# Side-chain swaps in a minibinder against TmrB-like protein

The site on TmrB-like protein from Actinomycetes poses a mixed chemical problem. Its helices and loops place acidic and basic side chains close to aromatic and aliphatic ones, so a binder must cover nonpolar surface while accommodating charges of both signs. The binder here has 63 residues in three helices.

Target sequence: MIIWVNGAFGSGKTRLVDELHRRRPDALVYDPEQTGFVLRDIVEVPTGDFQDLPLWRSQVAGMLVDLVRAYGRPVLAPMTLVDPGYAEEVFGALEAAGVEAHHFFLDVPARTLEARLDARVVVPGDPERDELARRWCKAQIARCVAATETLRPGTVRLDGERPTGELADEVLEYLD

Starting binder sequence: MTREEMSDVYEITNMMMIEFVGAPKEEKEEMADFVRKFVESTEDPELKNYLTKFLSQLEKKLN

This is the structural model for those sequences.
Amino acid sequence: MIIWVNGAFGSGKTRLVDELHRRRPDALVYDPEQTGFVLRDIVEVPTGDFQDLPLWRSQVAGMLVDLVRAYGRPVLAPMTLVDPGYAEEVFGALEAAGVEAHHFFLDVPARTLEARLDARVVVPGDPERDELARRWCKAQIARCVAATETLRPGTVRLDGERPTGELADEVLEYLD
Amino acid sequence: MTREEMSDVYEITNMMMIEFVGAPKEEKEEMADFVRKFVESTEDPELKNYLTKFLSQLEKKLN
Repeated sequence: MIIWVNGAFGSGKTRLVDELHRRRPDALVYDPEQTGFVLRDIVEVPTGDFQDLPLWRSQVAGMLVDLVRAYGRPVLAPMTLVDPGYAEEVFGALEAAGVEAHHFFLDVPARTLEARLDARVVVPGDPERDELARRWCKAQIARCVAATETLRPGTVRLDGERPTGELADEVLEYLD
Repeated sequence: MTREEMSDVYEITNMMMIEFVGAPKEEKEEMADFVRKFVESTEDPELKNYLTKFLSQLEKKLN
């Protein structure tokens, strides 16, 4: 099965996937973001967003299918994927391949995401650069949060304001 | 660096790239200079390697 953990930047996707993996060490972890970095090193990304590449969307879906079929192990994938057309392409390809996929969305209000960014140190030892990086992230938060209006049917919404351990309990109970 | 710390860097730089493409030239130059100084000051090999590649991507888009 595939377990996609979705949500805005700062919603806790990586932290939840790491907790799930700690509880289920037989699972594989695949970061679709890394496929984006590989593609960005090979081809131009004119918009700056590698999700806009049809090849990224097809390669991510193909990697997930191939990992499940080749190894028969659960695959955990933390990735923000909020464009409804792109989500349809990726999850539609998983469905067409007959692979079981579960989509969890960490639902976090914009104000909470901003507070988490303010509490975070991204650039250790350089407060001015750290603050600048946070401002760039804040500029994108509203775009990511607005996407909750168009989630795919069957998406399991999680209260991303809850502790990671409780969220992991909810995910594992849903999958059992 | 931890997996979570690197993931934060990845997400921030991904959002920065989107902002960069739409920015005026003067702002693009400031953003690239910011990353260049960050590359120069960073001692962690994994972070330095990633930021060096990221800077190269920004510099390609300045032209």

All structures and effects are computed rather than measured, with each effect drawn from a comparison of predicted interfaces. Each mutant is built on and compared with the parent, the best design up to that point. Swaps always refer to the binder.

## V21S

V21S is predicted to be harmless, with no clear gain. Like the valine, serine in this first-helix position lies against target Thr47, and it adds a hydrogen bond to the backbone of target Gly48. Small losses elsewhere may offset that bond. The parent stays.

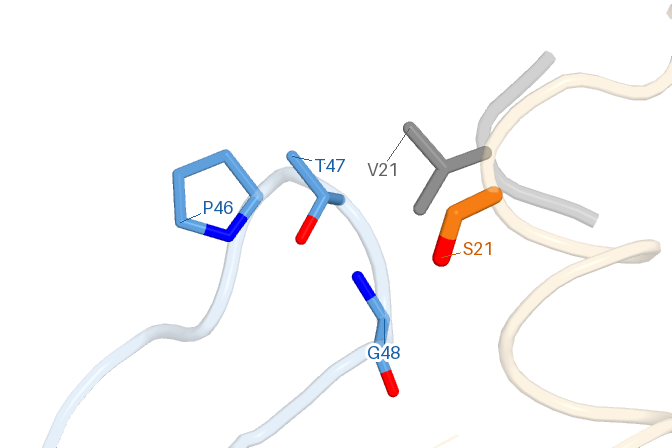
V21S beside target Pro46, Thr47 and Gly48, with the old side chain in gray, the new one in orange and target residues in blue. In every panel, a dashed line is a polar contact in that particular model; some don't hold up in repeat predictions, and the text doesn't count them.

## E11R

E11R makes the binder far less likely to bind, by the model, and is dropped. Binder Glu11, in the first helix, touches target Phe9 and forms a salt bridge with target Lys13. The mutant cannot be placed reliably, plausibly because a bulky cation now faces that lysine.

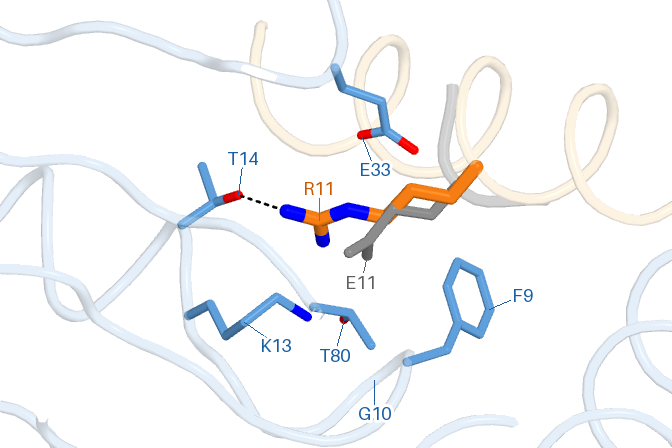
E11R near target Phe9, Lys13 and Glu33.

## D8Y

The predicted effect of D8Y is neutral, and the parent is retained. In the first helix, binder Asp8 pairs with target Arg120, whereas tyrosine spreads across target Phe9, Leu117, Arg120 and Val122. Ring packing seems to compensate for the lost salt bridge, perhaps aided by binder Glu4, which now pairs with that arginine.

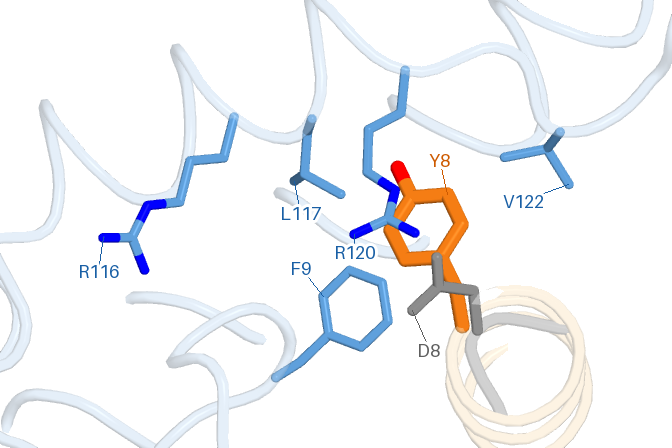
D8Y among target Phe9, Leu117, Arg120 and Val122.

## Y50F + Q57L

Y50F + Q57L is predicted to be helpful and becomes the parent. Both swaps are in the third helix. Binder Phe50 keeps the tyrosine's contact with target Phe37, while binder Leu57 still rests against target Arg40 but loses the glutamine's hydrogen bond to its backbone. Less polar groups may suit the ring and the arginine's hydrocarbon stem, though neither swap can be credited alone.

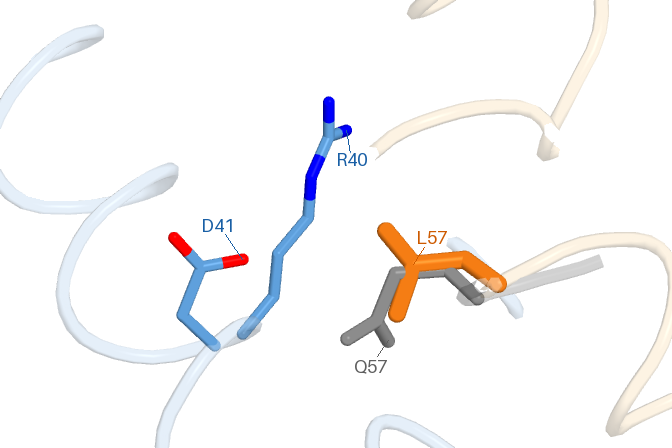
Q57L next to target Arg40 and Asp41.

## M15S + F34R

With M15S + F34R, the model finds binding less likely, so neither swap is kept. Binder Met15, in the first helix, contacts target Phe9, Cys137 and Gln140, a patch that serine only grazes. In the second helix, binder Phe34 lies against target Arg129 and Trp136, while its replacement meets target Leu132 instead. Lost nonpolar packing at either position could be responsible.

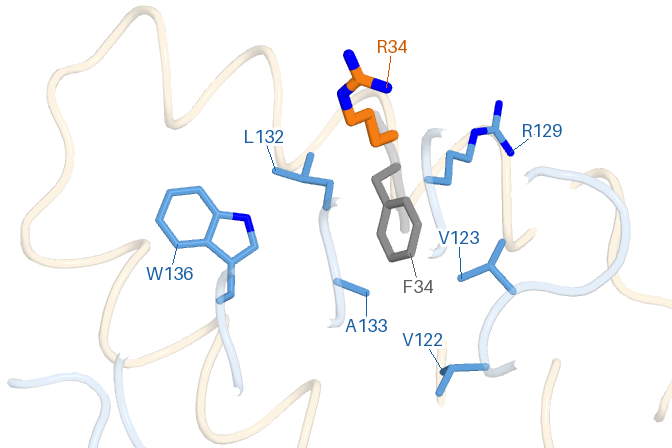
F34R near target Arg129, Leu132 and Trp136.

## N14E

N14E yields a mutant that is more likely to bind, by the model, and it is carried forward. In the first helix, binder Asn14 hydrogen-bonds to target Glu33. The longer glutamate gives up that bond but reaches the rings of target Phe37 and Phe50. The added packing may outweigh the like charge now close to target Glu33.

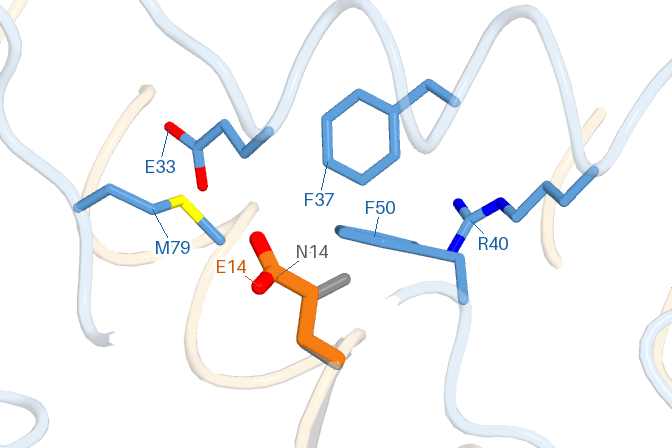
N14E among target Glu33, Phe37 and Phe50.

## Y10A

Y10A is predicted to be harmful and is discarded. Binder Tyr10 extends from the first helix over target Glu33 and Phe37, and alanine retains only the latter contact. A methyl group probably covers too little of this surface.

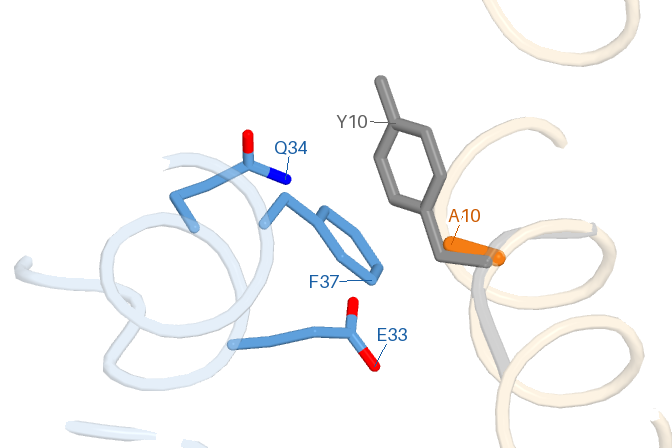
Y10A facing target Glu33, Gln34 and Phe37.

## F54Q

The model rates F54Q as harmful, leaving the parent in place. Binder Phe54, in the third helix, only brushes target Arg40, whereas glutamine hydrogen-bonds to it. That gain does not explain the result. The ring may support the binder's own fold, and contacts do shift elsewhere, with binder Met17 leaving target Gly48.

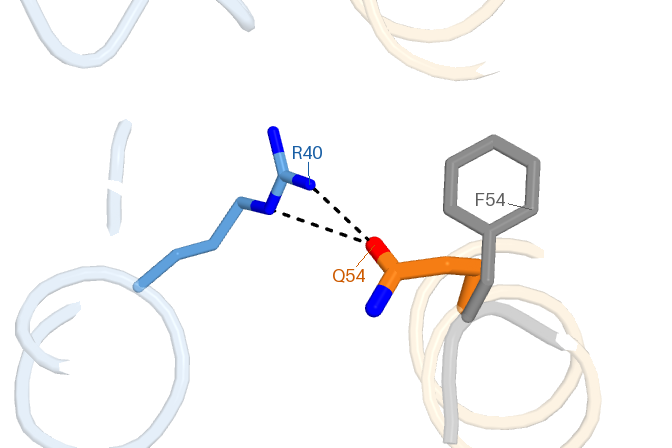
F54Q beside target Arg40.

## F50M

Binding is less likely with F50M, by the model, and the swap is rejected. Binder Phe50 meets target Phe37, but methionine finds no lasting partner on the target. A rigid aromatic ring appears to fit here better than a flexible chain.

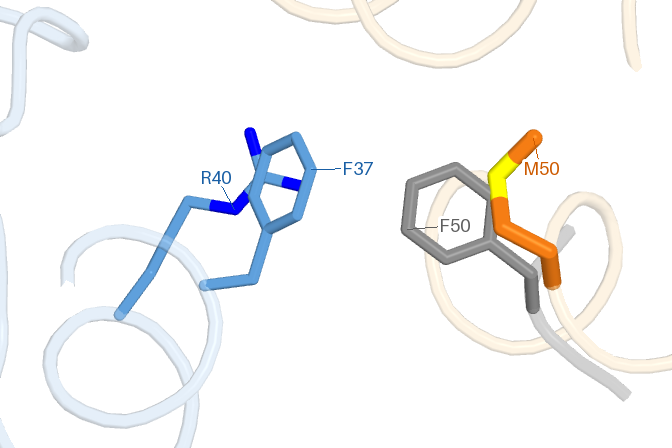
F50M near target Phe37 and Arg40.

## E4H + E14Q

E4H + E14Q has a harmful predicted effect and is set aside. Near the start of the first helix, histidine touches target Arg15 and Asp18 but loses the salt bridge from binder Glu4 to that arginine. Binder Gln14 sheds the like-charge contact and hydrogen-bonds to target Arg40 and the Gly48 backbone, yet leaves target Phe37. Binder Arg3 also loses its bridge to target Asp31. The cost cannot be assigned to one swap.

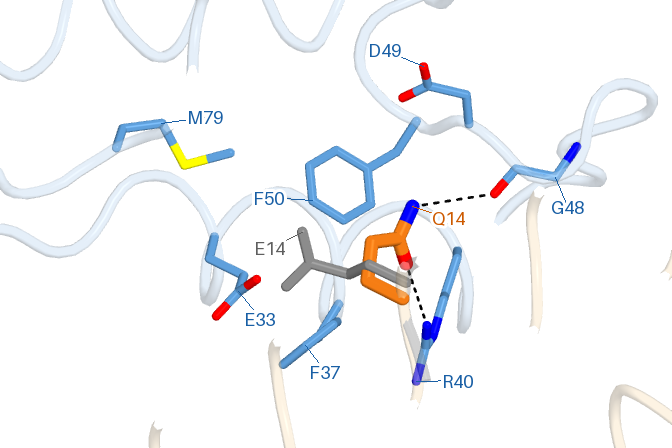
E14Q among target Glu33, Phe37, Arg40, Gly48 and Phe50.

## V21I + F34Y + K37E + F50L

Combining V21I + F34Y + K37E + F50L makes binding less likely in the model, so the parent stands. Binder Ile21 extends its contact to target Gly48. Binder Tyr34 gains a hydrogen bond to target Asp130 but leaves target Trp136. In the second helix, binder Glu37 turns a like-charge contact with target Arg129 into a salt bridge, though it nears target Asp126. Binder Leu50 loses target Phe37, as methionine did. The lost aromatic contacts are plausible causes.

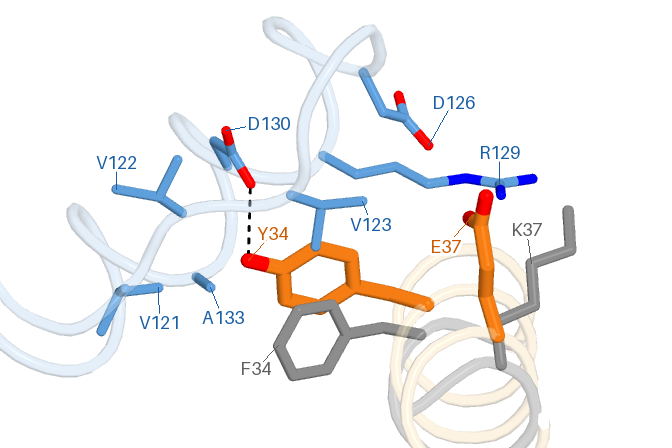
F34Y and K37E near target Val123, Asp126, Arg129 and Asp130.

## E4K + K53L

E4K + K53L is predicted to be very harmful and is not kept. Binder Lys4 puts a positive charge beside target Arg15, where glutamate formed a salt bridge. In the third helix, binder position 53 only skims target Asp41 with either side chain. The charge reversal is the likelier cause, although it is not tested alone.

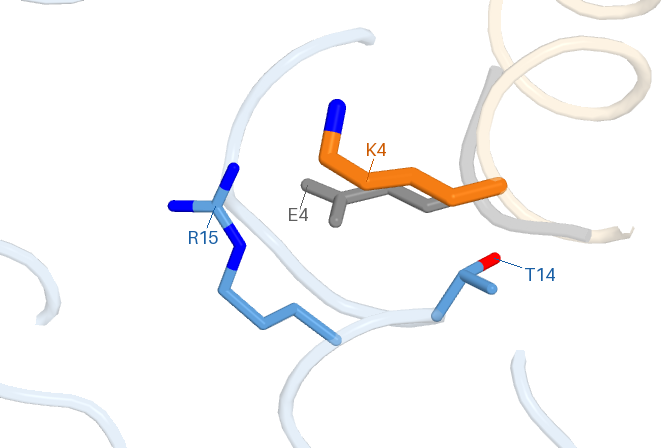
E4K beside target Thr14 and Arg15.

## I18T + L57R

By the model, I18T + L57R is far less likely to bind, and the parent is unchanged. Binder Ile18, in the first helix, contacts target Asp49 and Gln140, while the smaller threonine hardly reaches the target. Binder Arg57 gains a salt bridge to target Asp41 but sits against the like-charged target Arg40. Lost packing, repulsion or both may outweigh the new pairing.

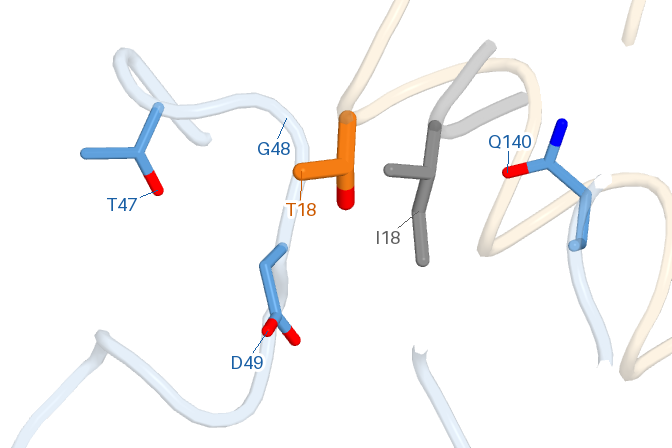
I18T near target Thr47, Gly48, Asp49 and Gln140.

## D8R + E30K + F38D + K61R

D8R + E30K + F38D + K61R is predicted to be helpful, and this mutant becomes the parent. In the second helix, binder Asp38 keeps the phenylalanine's contact with target Val122, loses Val123 and forms a salt bridge with target Arg129. In the third, binder Arg61 extends the lysine's backbone hydrogen bonding from target Val45 to Pro46 as well.

Binder Arg8, however, replaces a salt bridge with a like charge near target Arg120, and binder Lys30 brings another near target Arg135. The new polar bonds may outweigh these costs, but no swap is isolated.

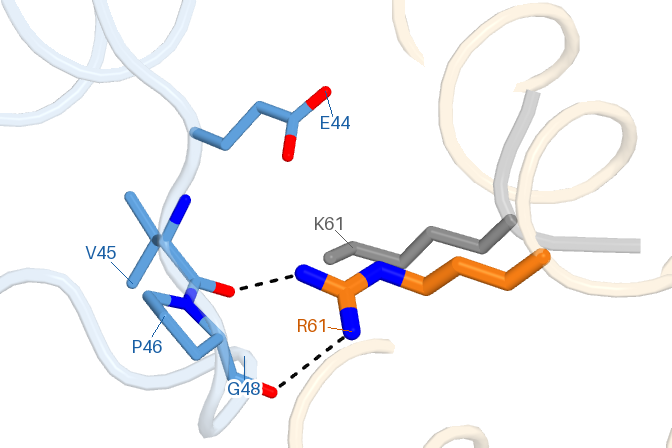
K61R along target Glu44, Val45, Pro46 and Gly48.

## I12W + M31V

I12W + M31V leaves the predicted likelihood of binding about the same and is not adopted. In the first helix, binder position 12 trades target Leu117 for Val122. In the second, binder Val31 keeps the methionine's contact with target Trp136 and adds target Leu132. One set of nonpolar contacts seems to substitute for another.

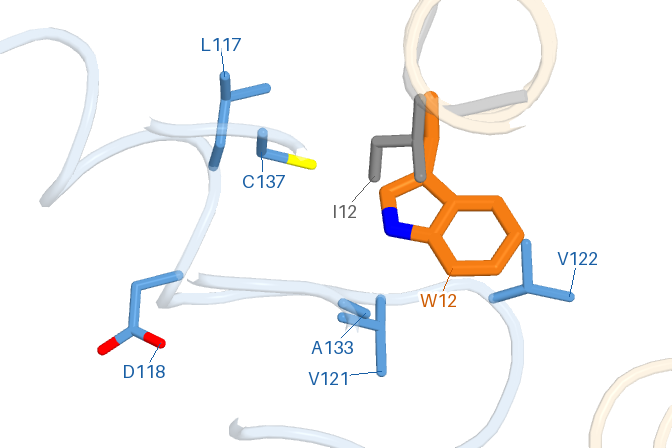
I12W among target Leu117, Val121, Val122 and Cys137.

## R8D + M15S + M16I + F34R

The prediction for R8D + M15S + M16I + F34R is harmful, and the parent remains. Binder Asp8 restores the bridge to target Arg120, and binder Ile16 keeps the methionine's contact with target Trp136. However, binder Ser15 loses target Phe9 and Gln140, and binder Arg34 loses target Ala119 and Trp136. This echoes M15S + F34R and suggests that the restored bridge cannot make up for the packing.

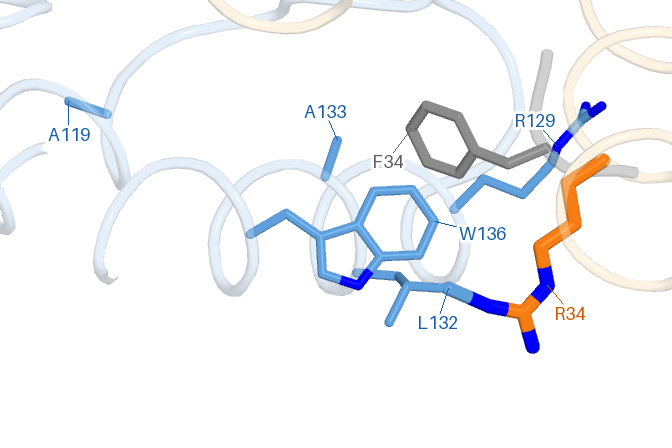
F34R near target Ala119, Arg129, Leu132 and Trp136.

## R3S

R3S is far less likely to bind, by the model, and is discarded. At the start of the first helix, binder Arg3 lies against target Thr14 and forms salt bridges with target Asp18 and Asp31. Serine has neither the reach nor the charge, and the mutant has no dependable placement, suggesting that the arginine anchors this end.

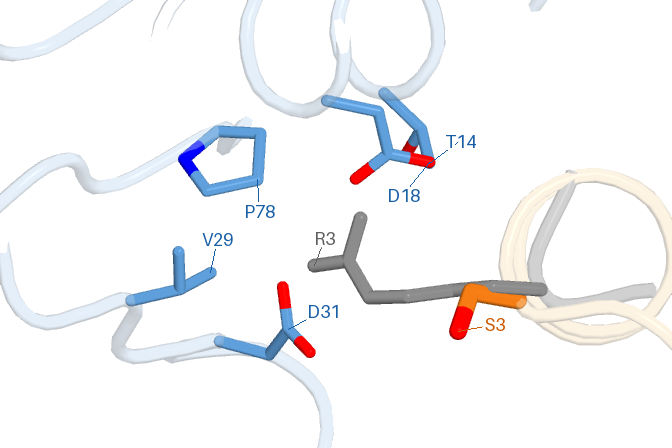
R3S, laid onto the parent's pose, near target Thr14, Asp18 and Asp31.

## M15K + V21A + L47M + L57A

M15K + V21A + L47M + L57A is predicted to be very harmful and is rejected. The mutant's position on the target is uncertain, so only the old contacts offer clues. Lysine would bring charge to the patch at target Phe9 and Cys137, and the alanines would reduce packing against target Thr47 and Arg40. Binder Leu47, in the third helix, only grazes target Val122. The swaps' shares are unresolved.

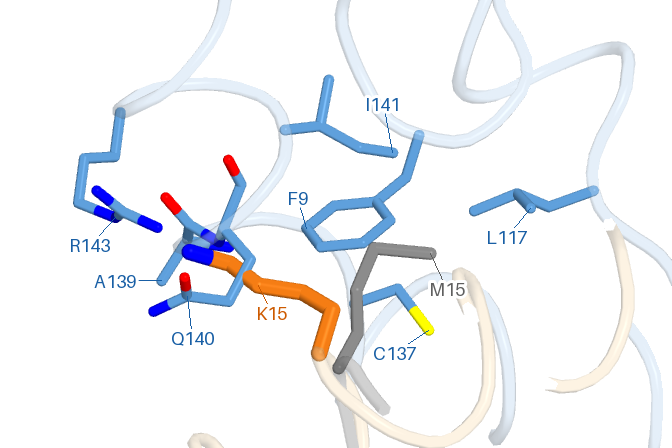
M15K, laid onto the parent's pose, near target Phe9, Cys137 and Gln140.

## The final design

The best design carries D8R + N14E + E30K + F38D + Y50F + Q57L + K61R. By the model, it is far more likely to bind than the starting binder, and its interface is predicted with confidence.

Final binder sequence: MTREEMSRVYEITEMMMIEFVGAPKEEKEKMADFVRKDVESTEDPELKNFLTKFLSLLEKRLN

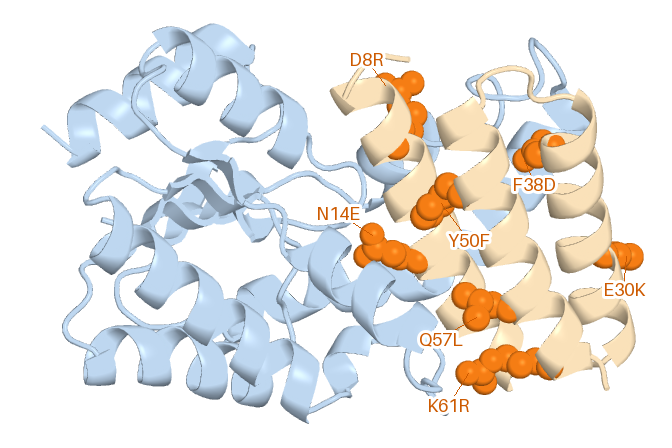
The final complex, with the target in pale blue, the binder in pale orange and side chains that differ from the start as orange spheres.

## What the predictions favor

The predictions favor matched charges along the first helix: binder Arg3 toward target Asp18 and Asp31, binder Glu11 toward target Lys13 and, on evidence from paired swaps, binder Glu4 toward target Arg15. Position 8 appears more tolerant.

Around target Phe37, they favor rings at binder positions 10 and 50, and glutamate over asparagine at 14. Binder Phe54 is also preferred to glutamine, despite little target contact. Combined swaps support substantial nonpolar side chains at binder 15 against target Phe9 and Cys137, at 18 against target Asp49 and Gln140, at 34 against target Trp136 and at 57 against target Arg40. Binder Asp38 and Arg61 add polar bonds, though their individual value is unknown.

The changes to avoid are removing or reversing the charges at binder positions 3, 4 and 11, shrinking the main packing side chains, and giving up an aromatic ring at position 50. An extra hydrogen bond or salt bridge does not by itself ensure better predicted binding.